The target is YodL-like protein: MPLLEKIIRPKLLRSTYDVTIFQTPNYGEEKGYEKVYRISVEANNHEEALYQTFRTFNVPDLVPKDYQGRYIATRDIVFIDEGRRGHFYYRLQSNGWKRVNRIVIH

The starting antibody Fv, with heavy (H:) and light (L:) chains each numbered sequentially: VH: QVQLVQSGAEVKKPGASVKVSCKAFGYTFTNHYIHWVRQAPGQGLEWVGWISPKSGNTNYAQKFQGRVTMTRDTSISTAYMELSRLRSDDTAVYYCARLNNKRLNLDIWGQGTMVTVSS VL: DIQMTQSPSSVSASVGDRVTIACRASESIFFSLNWYQQRPGKAPQLLIYAAAYLQSGVPSRFSGSGSGTDFTLTINSLQPEDFATYYCQQFLSLPLTFGGGTKLEIK

Here is the predicted structure of the unmutated complex.
């Protein structure tokens, strides 16, 4: 990474998001999503939280040691739980994250 | 030793079909998708599709949709790729490769099967 | 589909040289890039995954760098066995796509 971690990380991070990663057991499957990891992510908004989640689970040195899932790729789903403020499911596509209905993970 | 061993070279006429086999050794066959990749003479690598050995589910590149069929026989740890209505531009080496699902790469490749389509 | 463009298409170099090969994606693939080595008459072999991480058994003279759309493979101190064609490949989304390859010729 060309930037200092401090420069990358401390951009106006004012919220802690409760993030859960869902993946099918093998890349390319259409159904059978399972919860593979849950983590707190500090970010200013959902777009940044999704980016930080993707980075954490796509840069080998950043991946938590107890992570059993695959690197994040298209069709993987990130759930952001804001409690009473809502439940937000995002699916990764080639051009970014798209909000999807919870039913997609069933 | 983890390896993929493919069937031998084939010579076919235009309009025929070819079925290439890929036998897995040294690992649990049903734990890894098999991808197929081809390489025309002097050319680069082109993805054909994948098969799940566990379920039999497949995904094909659009270019091959309707002409390729991937199957497997789990009792003999073997994947198959059949390409129909062959044309001269299907002449290529066809590789099977094992998916490393965690790291998202093709970590074990078969030796390749040359398929020649000529009149 | 994500297009992968490699340059140069071929390069000639001497044993001991440092060689750099470039790969560009048509849209950001973040770090989801693999490099494969294909020696003449042989199947490809995985060399580097996640842009910069060496597959087990790969000599340390190989290194990868980059993220987003621009990536490089570097061979520091070229050896005779490095005569091969090198392919980059994205694994962010299907269909999987490869660069056109870079043929390395050793004089």
């Amino acid at each position: 990474m060309p930037l200092l971690e401090k420069i990358i990380r401390p951009k106006l991070l004012r919220s802690t998001y409760d993030v859960t990663i869902f993946q099918t057991p093998n890349y390319g499957e259409e159904k059978g999503y399972e919860k593979v990891y849950r983590i707190s992510v500090e970010a200013n908004n959902h777009e940044e939280a999704l980016y930080q989640t993707f980075r954490t689970f796509n840069v080998p040195d950043l991946v938590p040691k107890d992570y059993q899932g695959r690197y994040i790729a298209t069709r993987d789903i990130v759930f952001i739980d804001e409690g009473r403020r809502g439940h937000f499911y995002y699916r990764l596509q080639s051009n970014g994250w798209k909000r999807v209905n919870r039913i997609v993970i069933h | 030793q983890v390896q993929l061993v493919q069937s031998g070279a084939e010579v076919k006429k235009p309009g025929a079909s070819v079925k290439v086999s890929c036998k897995a050794f040294g690992y649990t066959f049903t734990n890894h998708y098999i991808h197929w990749v081809r390489q025309a003479p002097g050319q680069g690598l082109e993805w054909v599709g994948w098969i799940s050995p566990k379920s039999g589910n497949t995904n094909y590149a659009q270019k091959f949709q309707g002409r390729v069929t991937m199957t497997r026989d789990t009792s003999i740890s073997t994947a198959y790729m059949e390409l129909s209505r062959l044309r001269s531009d299907d002449t290529a080496v066809y590789y099977c490769a094992r998916l490393n699902n965690k790291r998202l790469n093709l970590d074990i490749w078969g030796q390749g099967t040359m398929v020649t389509v000529s009149s | 589909d994500i297009q992968m463009t490699q340059s140069p298409s071929s390069v000639s170099a001497s044993v001991g040289d440092r060689v750099t090969i470039a790969c560009r994606a048509s849209e950001s693939i973040f770090f989801s890039l693999n490099w494969y080595q294909q020696r003449p008459g042989k199947a490809p072999q995985l060399l580097i995954y996640a842009a910069a991480y060496l597959q087990s058994g790969v000599p340390s003279r190989f290194s990868g760098s980059g993220s987003g759309t621009d990536f490089t493979l570097t061979i520091n101190s070229l050896q005779p066995e490095d005569f091969a064609t090198y392919y980059c490949q994205q694994f962010l989304s299907l269909p999987l796509t490869f660069g056109g390859g870079t043929k390395l010729e050793i004089k």

Every structure and binding outcome here comes from prediction, not measurement.

## Round 1

Three mutations enter together: isoleucine in place of H:Arg103, tyrosine in place of L:Ser32 and leucine in place of L:Tyr49. H:Arg103 rests on target Tyr71, which L:Tyr49 grazes, and L:Ser32 hydrogen-bonds to target Asn58.

Computed binding goes down, so the starting design remains the parent sequence. No reliable complex is predicted, leaving the cause open.

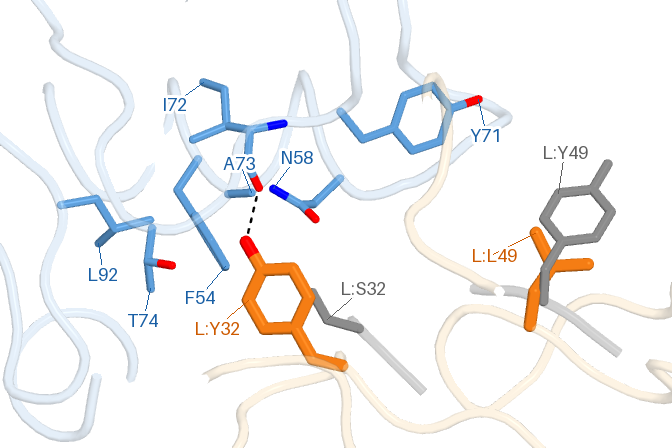
Tyrosine in place of L:Ser32 and leucine in place of L:Tyr49 near target Asn58 and Tyr71, with old side chains gray, new ones orange and target residues blue. Dashes in these pictures mark polar contacts in a single prediction; some don't hold up in repeat predictions, and the text doesn't count them.

## Round 2

This round puts threonine in place of H:Asn101, methionine in place of L:Phe30 and tryptophan in place of L:Leu94. On the target, H:Asn101 touches Asn26 and hydrogen-bonds to the Pro25 and Tyr27 backbone, L:Phe30 meets Tyr51 and Phe54, and L:Leu94 holds Tyr27 through packing and a backbone hydrogen bond.

Computed binding goes down sharply, and nothing is kept. The model cannot place the antibody confidently, and no single mutation can be blamed.

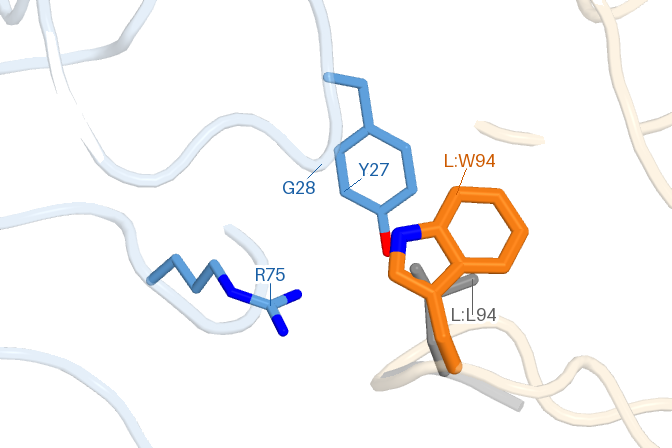
Tryptophan in place of L:Leu94, near target Tyr27, Gly28 and Arg75.

## Round 3

Arginine goes in place of L:Tyr49, a framework residue that grazes target Tyr71.

With computed binding about level, the parent sequence stays. The arginine only brushes target Pro60 and Tyr71, suggesting a peripheral position.

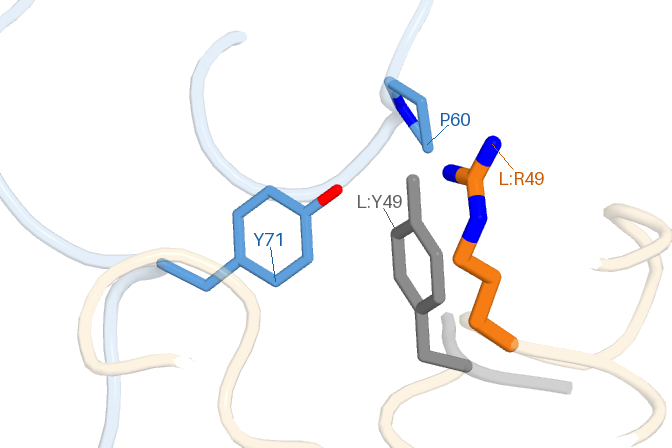
Arginine in place of L:Tyr49, near target Pro60 and Tyr71.

## Round 4

The mutation is serine in place of L:Phe91, which lies against target Tyr27 from CDR-L3.

Computed binding hardly moves, and serine is not kept. It merely skims target Ala73, while H:Tyr33 picks up target Tyr27, perhaps compensating for the lost ring.

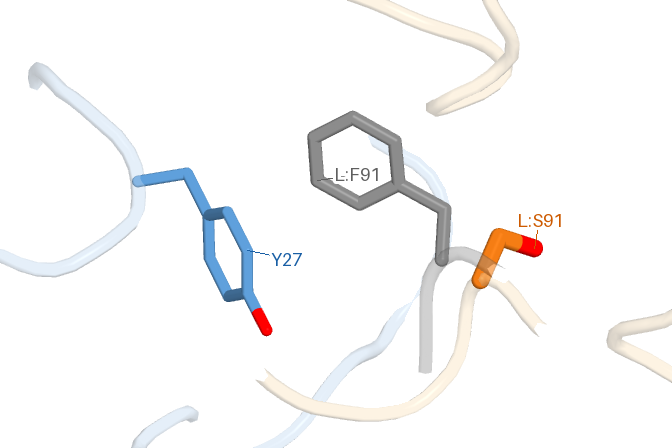
Serine in place of L:Phe91, beside target Tyr27.

## Round 5

This round combines leucine in place of H:Tyr33, lysine in place of H:Arg103 and aspartate in place of L:Ser93. H:Tyr33 contacts target Asn26 and Glu29, hydrogen-bonding to the latter. H:Arg103 sits on target Tyr71, and L:Ser93 on target Thr74.

Computed binding goes up sharply, making this the parent sequence. H:Leu33 keeps the Asn26 contact and H:Lys103 keeps Tyr71. L:Asp93 adds a hydrogen bond to Thr74 and a salt bridge to target Arg75. Meanwhile H:Trp50 engages target Asn26 and Tyr27, and H:Asn101 loses its bonds to the target backbone. The charge pair plausibly contributes, but this round does not isolate it.

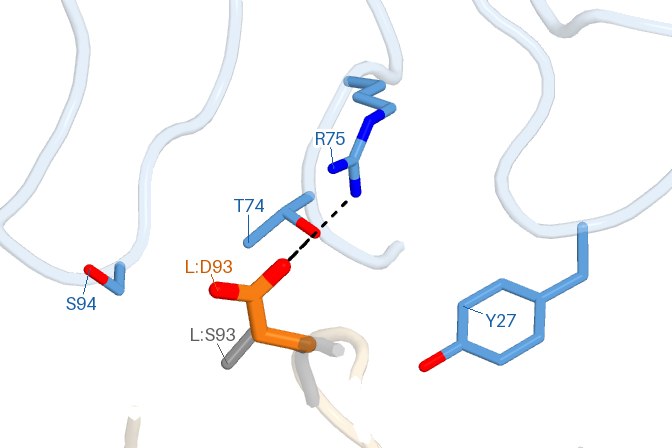
Aspartate in place of L:Ser93, near target Thr74 and Arg75.

## Round 6

Valine goes in place of L:Phe91, which now only grazes target Tyr27 and Ala73.

Computed binding goes up, and valine joins the parent sequence. It nestles against Tyr27 and hydrogen-bonds to it through its own backbone. A compact hydrophobic side chain may fit better than phenylalanine while offering packing that serine lacks.

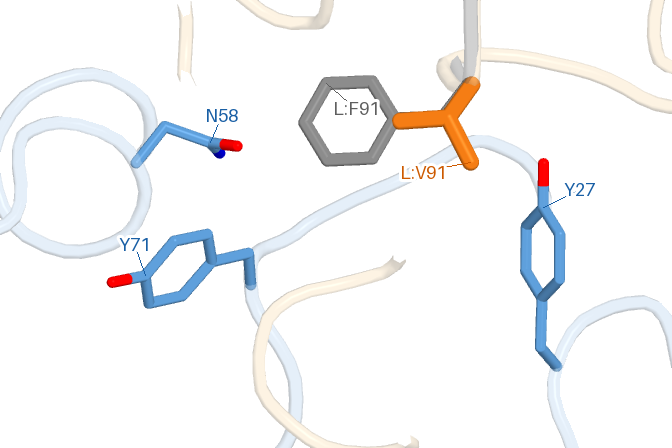
Valine in place of L:Phe91, near target Tyr27, Asn58 and Tyr71.

## Round 7

Next is glutamate in place of L:Asp93, which hydrogen-bonds to target Thr74 and pairs with target Arg75.

Aspartate stays, because computed binding goes down. Glutamate still touches Thr74 but loses both the hydrogen bond and the salt bridge. The charge is unchanged, so the extra methylene probably misplaces the carboxylate.

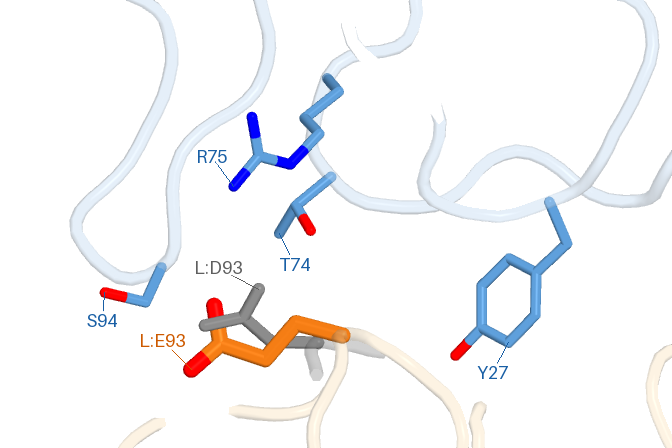
Glutamate in place of L:Asp93, near target Thr74 and Arg75.

## Round 8

Glycine goes in place of H:Asn57, a CDR-H2 residue hydrogen-bonded to target Glu29.

Computed binding holds steady, and the parent sequence stands. Glycine makes no lasting target contact, so that bond appears dispensable.

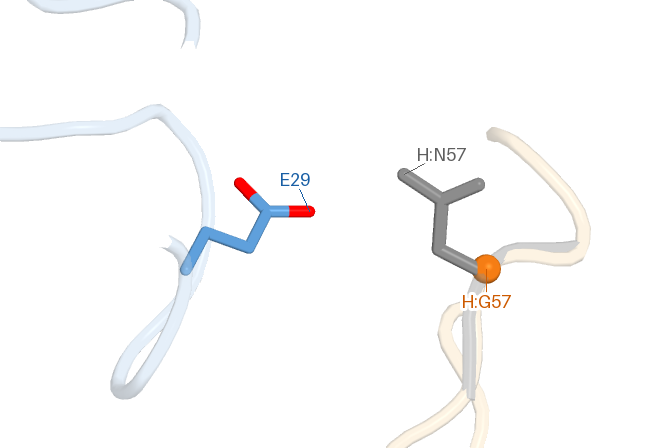
Glycine in place of H:Asn57, near target Glu29.

## Round 9

Threonine is tried in place of H:Asn57, the same partner of target Glu29.

Again computed binding is about unchanged, and asparagine remains. Threonine lightly touches target Asn26 and Glu29. The original hydrogen bond may gain little over bonding to water.

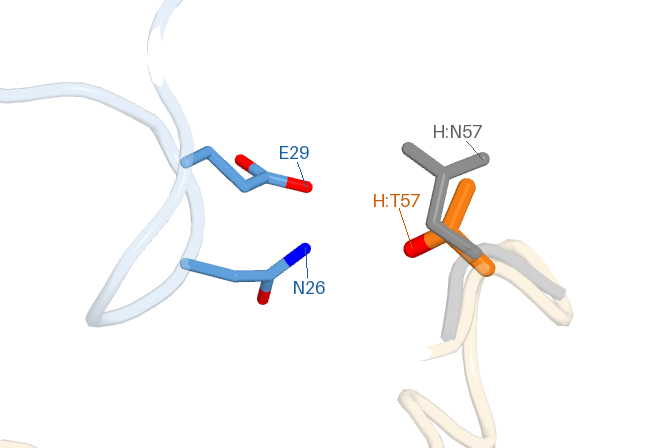
Threonine in place of H:Asn57, near target Asn26 and Glu29.

## Round 10

The mutation is glutamate in place of H:Leu33, which leans on target Asn26 from CDR-H1.

Computed binding goes down, so leucine is retained. Glutamate trades that packing for a hydrogen bond to the target Tyr27 backbone, which may not repay the cost of stripping water from a charged group.

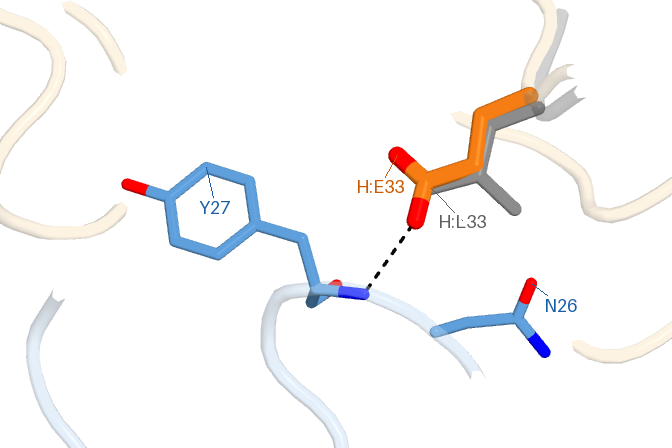
Glutamate in place of H:Leu33, near target Asn26 and Tyr27.

## Round 11

This variant has arginine in place of H:Ser52, phenylalanine in place of H:Asn59 and tyrosine in place of L:Leu96. H:Ser52 and H:Asn59 skim target Asn26 and Gly28 respectively, and L:Leu96 presses on target Tyr27.

Computed binding goes down steeply, and all three are dropped. No dependable binding mode emerges. Each replacement is larger, so together they may crowd this target loop.

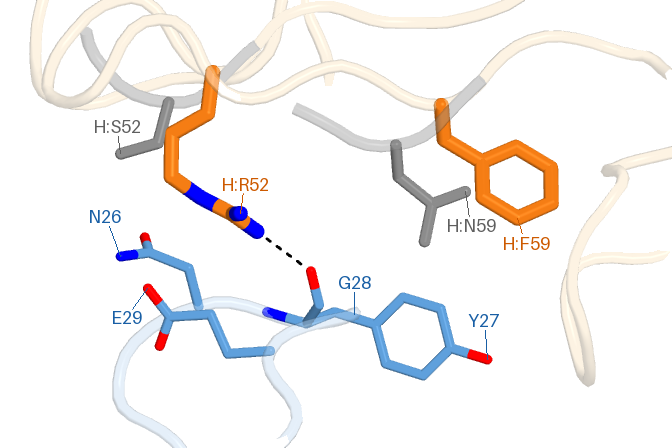
Arginine in place of H:Ser52 and phenylalanine in place of H:Asn59, along target Asn26 to Glu29.

## Round 12

The mutations are valine in place of H:Leu99, threonine in place of L:Ser32 and phenylalanine in place of L:Tyr53. On the target, H:Leu99 contacts Tyr27, L:Ser32 brushes Phe54 and Asn58, and L:Tyr53 covers Pro60 and Asp61, hydrogen-bonding to the latter.

Computed binding goes far down, leaving the parent sequence in place. H:Val99 loses steady target contact, L:Thr32 behaves much like serine, and L:Phe53 keeps its packing without the hydrogen bond. H:Lys102 also lets go of target Gln68, and H:Leu104 of target Tyr71. These losses may add up, but their shares cannot be separated.

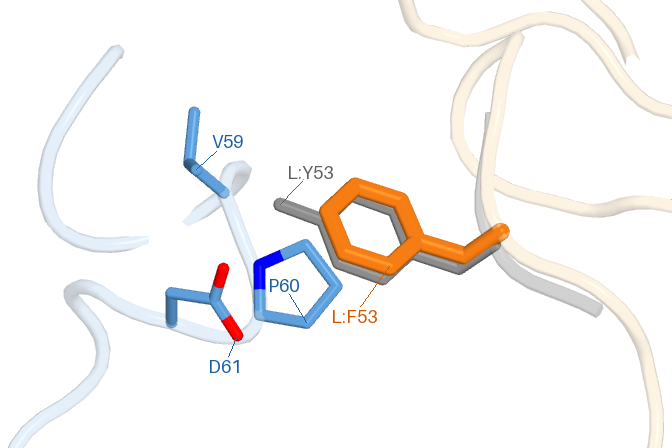
Phenylalanine in place of L:Tyr53, near target Pro60 and Asp61.

## Round 13

Valine goes in place of L:Phe31, a CDR-L1 residue resting on target Val59.

Computed binding goes up, and the mutation is carried forward. L:Val31 meets target Asn58, while neighbouring L:Phe30 gains target Arg55, Asn58 and Val59. The smaller residue probably lets the adjacent ring settle against the target.

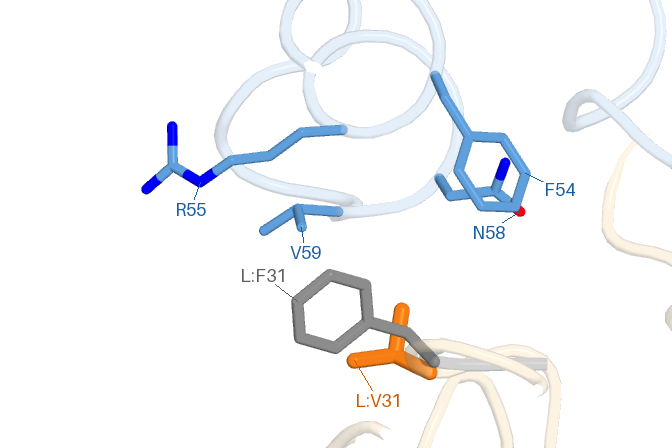
Valine in place of L:Phe31, near target Arg55, Asn58 and Val59.

## Round 14

This round puts tyrosine in place of H:Leu104, which contacts target Tyr27 and Tyr71 from CDR-H3.

Computed binding goes down, and leucine stays. Tyrosine additionally reaches target Arg70 and Ala73, hydrogen-bonding to Arg70 and the Tyr71 backbone. However, H:Leu99 and L:Val91 both lose Tyr27, suggesting that the larger ring disrupts contacts worth more than those it adds.

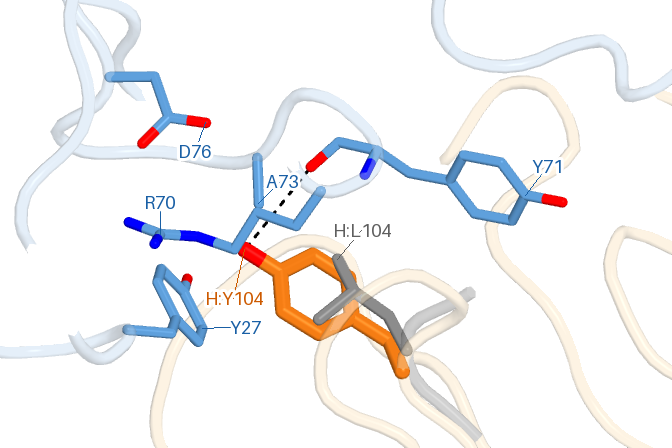
Tyrosine in place of H:Leu104, near target Tyr27, Arg70, Tyr71 and Ala73.

## Round 15

Tryptophan goes in place of L:Tyr53, which covers target Pro60 and Asp61 and hydrogen-bonds to Asp61.

There is little change in computed binding, and tyrosine remains. Tryptophan preserves the packing without the hydrogen bond, so a broad aromatic face seems sufficient.

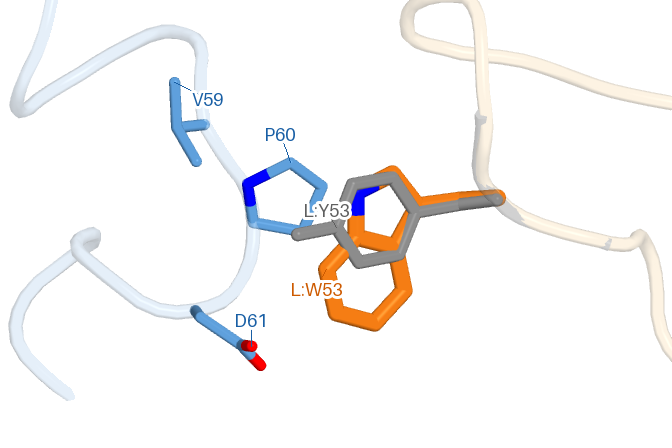
Tryptophan in place of L:Tyr53, near target Pro60 and Asp61.

## Round 16

This variant carries glutamine in place of H:Asn59, glutamate in place of L:Ala50 and arginine in place of L:Tyr53. H:Asn59 grazes target Gly28, L:Ala50 abuts target Pro60, and L:Tyr53 engages target Pro60 and Asp61.

Computed binding goes down by a wide margin, and none is kept. The predicted complex is too uncertain to read contacts from. Charged side chains may suit the nonpolar Pro60 ring poorly, though no mutation is isolated.

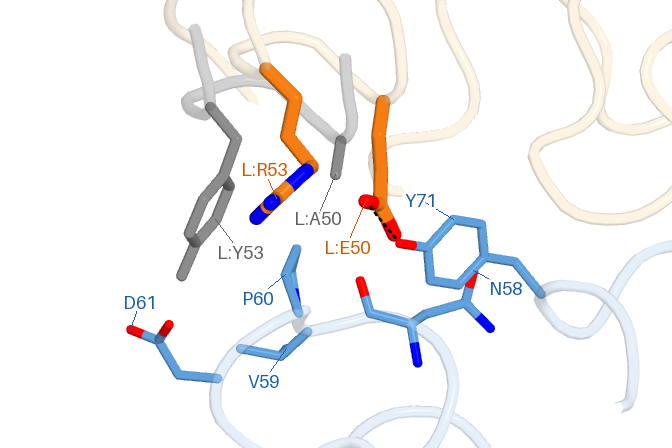
Glutamate in place of L:Ala50 and arginine in place of L:Tyr53, near target Pro60 and Asp61.

## Round 17

Isoleucine is tried in place of L:Tyr53, the ring over target Pro60 and Asp61.

Computed binding goes down sharply, so the parent sequence stands. Isoleucine keeps Pro60 but loses Asp61 entirely, and H:Lys103 comes off target Tyr71. Since tryptophan manages without the hydrogen bond, lost reach and aromatic surface are the likelier cause.

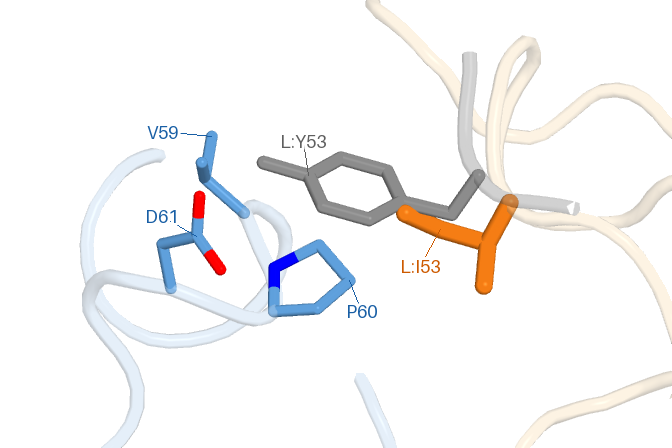
Isoleucine in place of L:Tyr53, near target Pro60 and Asp61.

## What the predictions favor

The top-ranked variant is that of round 13, with computed binding far above the start. It carries H:Leu33, H:Lys103, L:Val31, L:Val91 and L:Asp93.

Its sequence: VH: QVQLVQSGAEVKKPGASVKVSCKAFGYTFTNHLIHWVRQAPGQGLEWVGWISPKSGNTNYAQKFQGRVTMTRDTSISTAYMELSRLRSDDTAVYYCARLNNKKLNLDIWGQGTMVTVSS VL: DIQMTQSPSSVSASVGDRVTIACRASESIFVSLNWYQQRPGKAPQLLIYAAAYLQSGVPSRFSGSGSGTDFTLTINSLQPEDFATYYCQQVLDLPLTFGGGTKLEIK

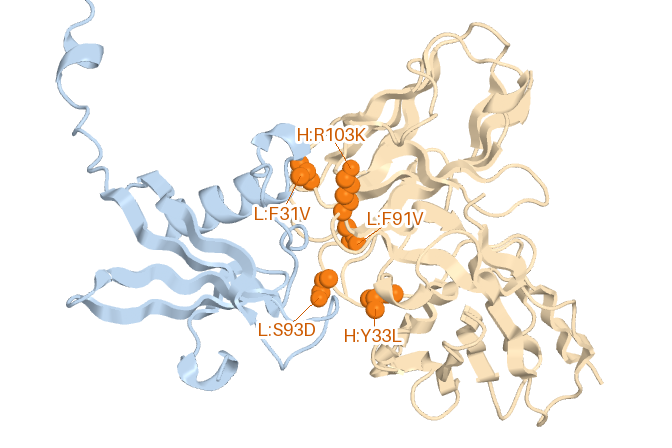
The whole final complex, with the target pale blue, the binder pale orange and side chains that differ from the start as orange spheres.

Around target Tyr27, the predictions favor moderately sized aliphatic side chains at H:Leu99, H:Leu104, L:Val91, L:Leu94 and L:Leu96, flanked by H:Trp50, with uncharged H:Leu33 on target Asn26. Along the target's Tyr71 to Arg75 stretch, H:Lys102 and L:Leu92 supply backbone hydrogen bonds, and the short acid L:Asp93 suits Thr74 and Arg75. Across target Phe54 to Asp61, the preference is for aromatic L:Phe30 beside small L:Val31, and for tyrosine or tryptophan at L:53. H:57 and L:49 tolerate the single mutations tried.

The predictions argue against glutamate at H:33 or L:93, isoleucine at L:53, and bulk that displaces the residues around target Tyr27, even when it brings new hydrogen bonds.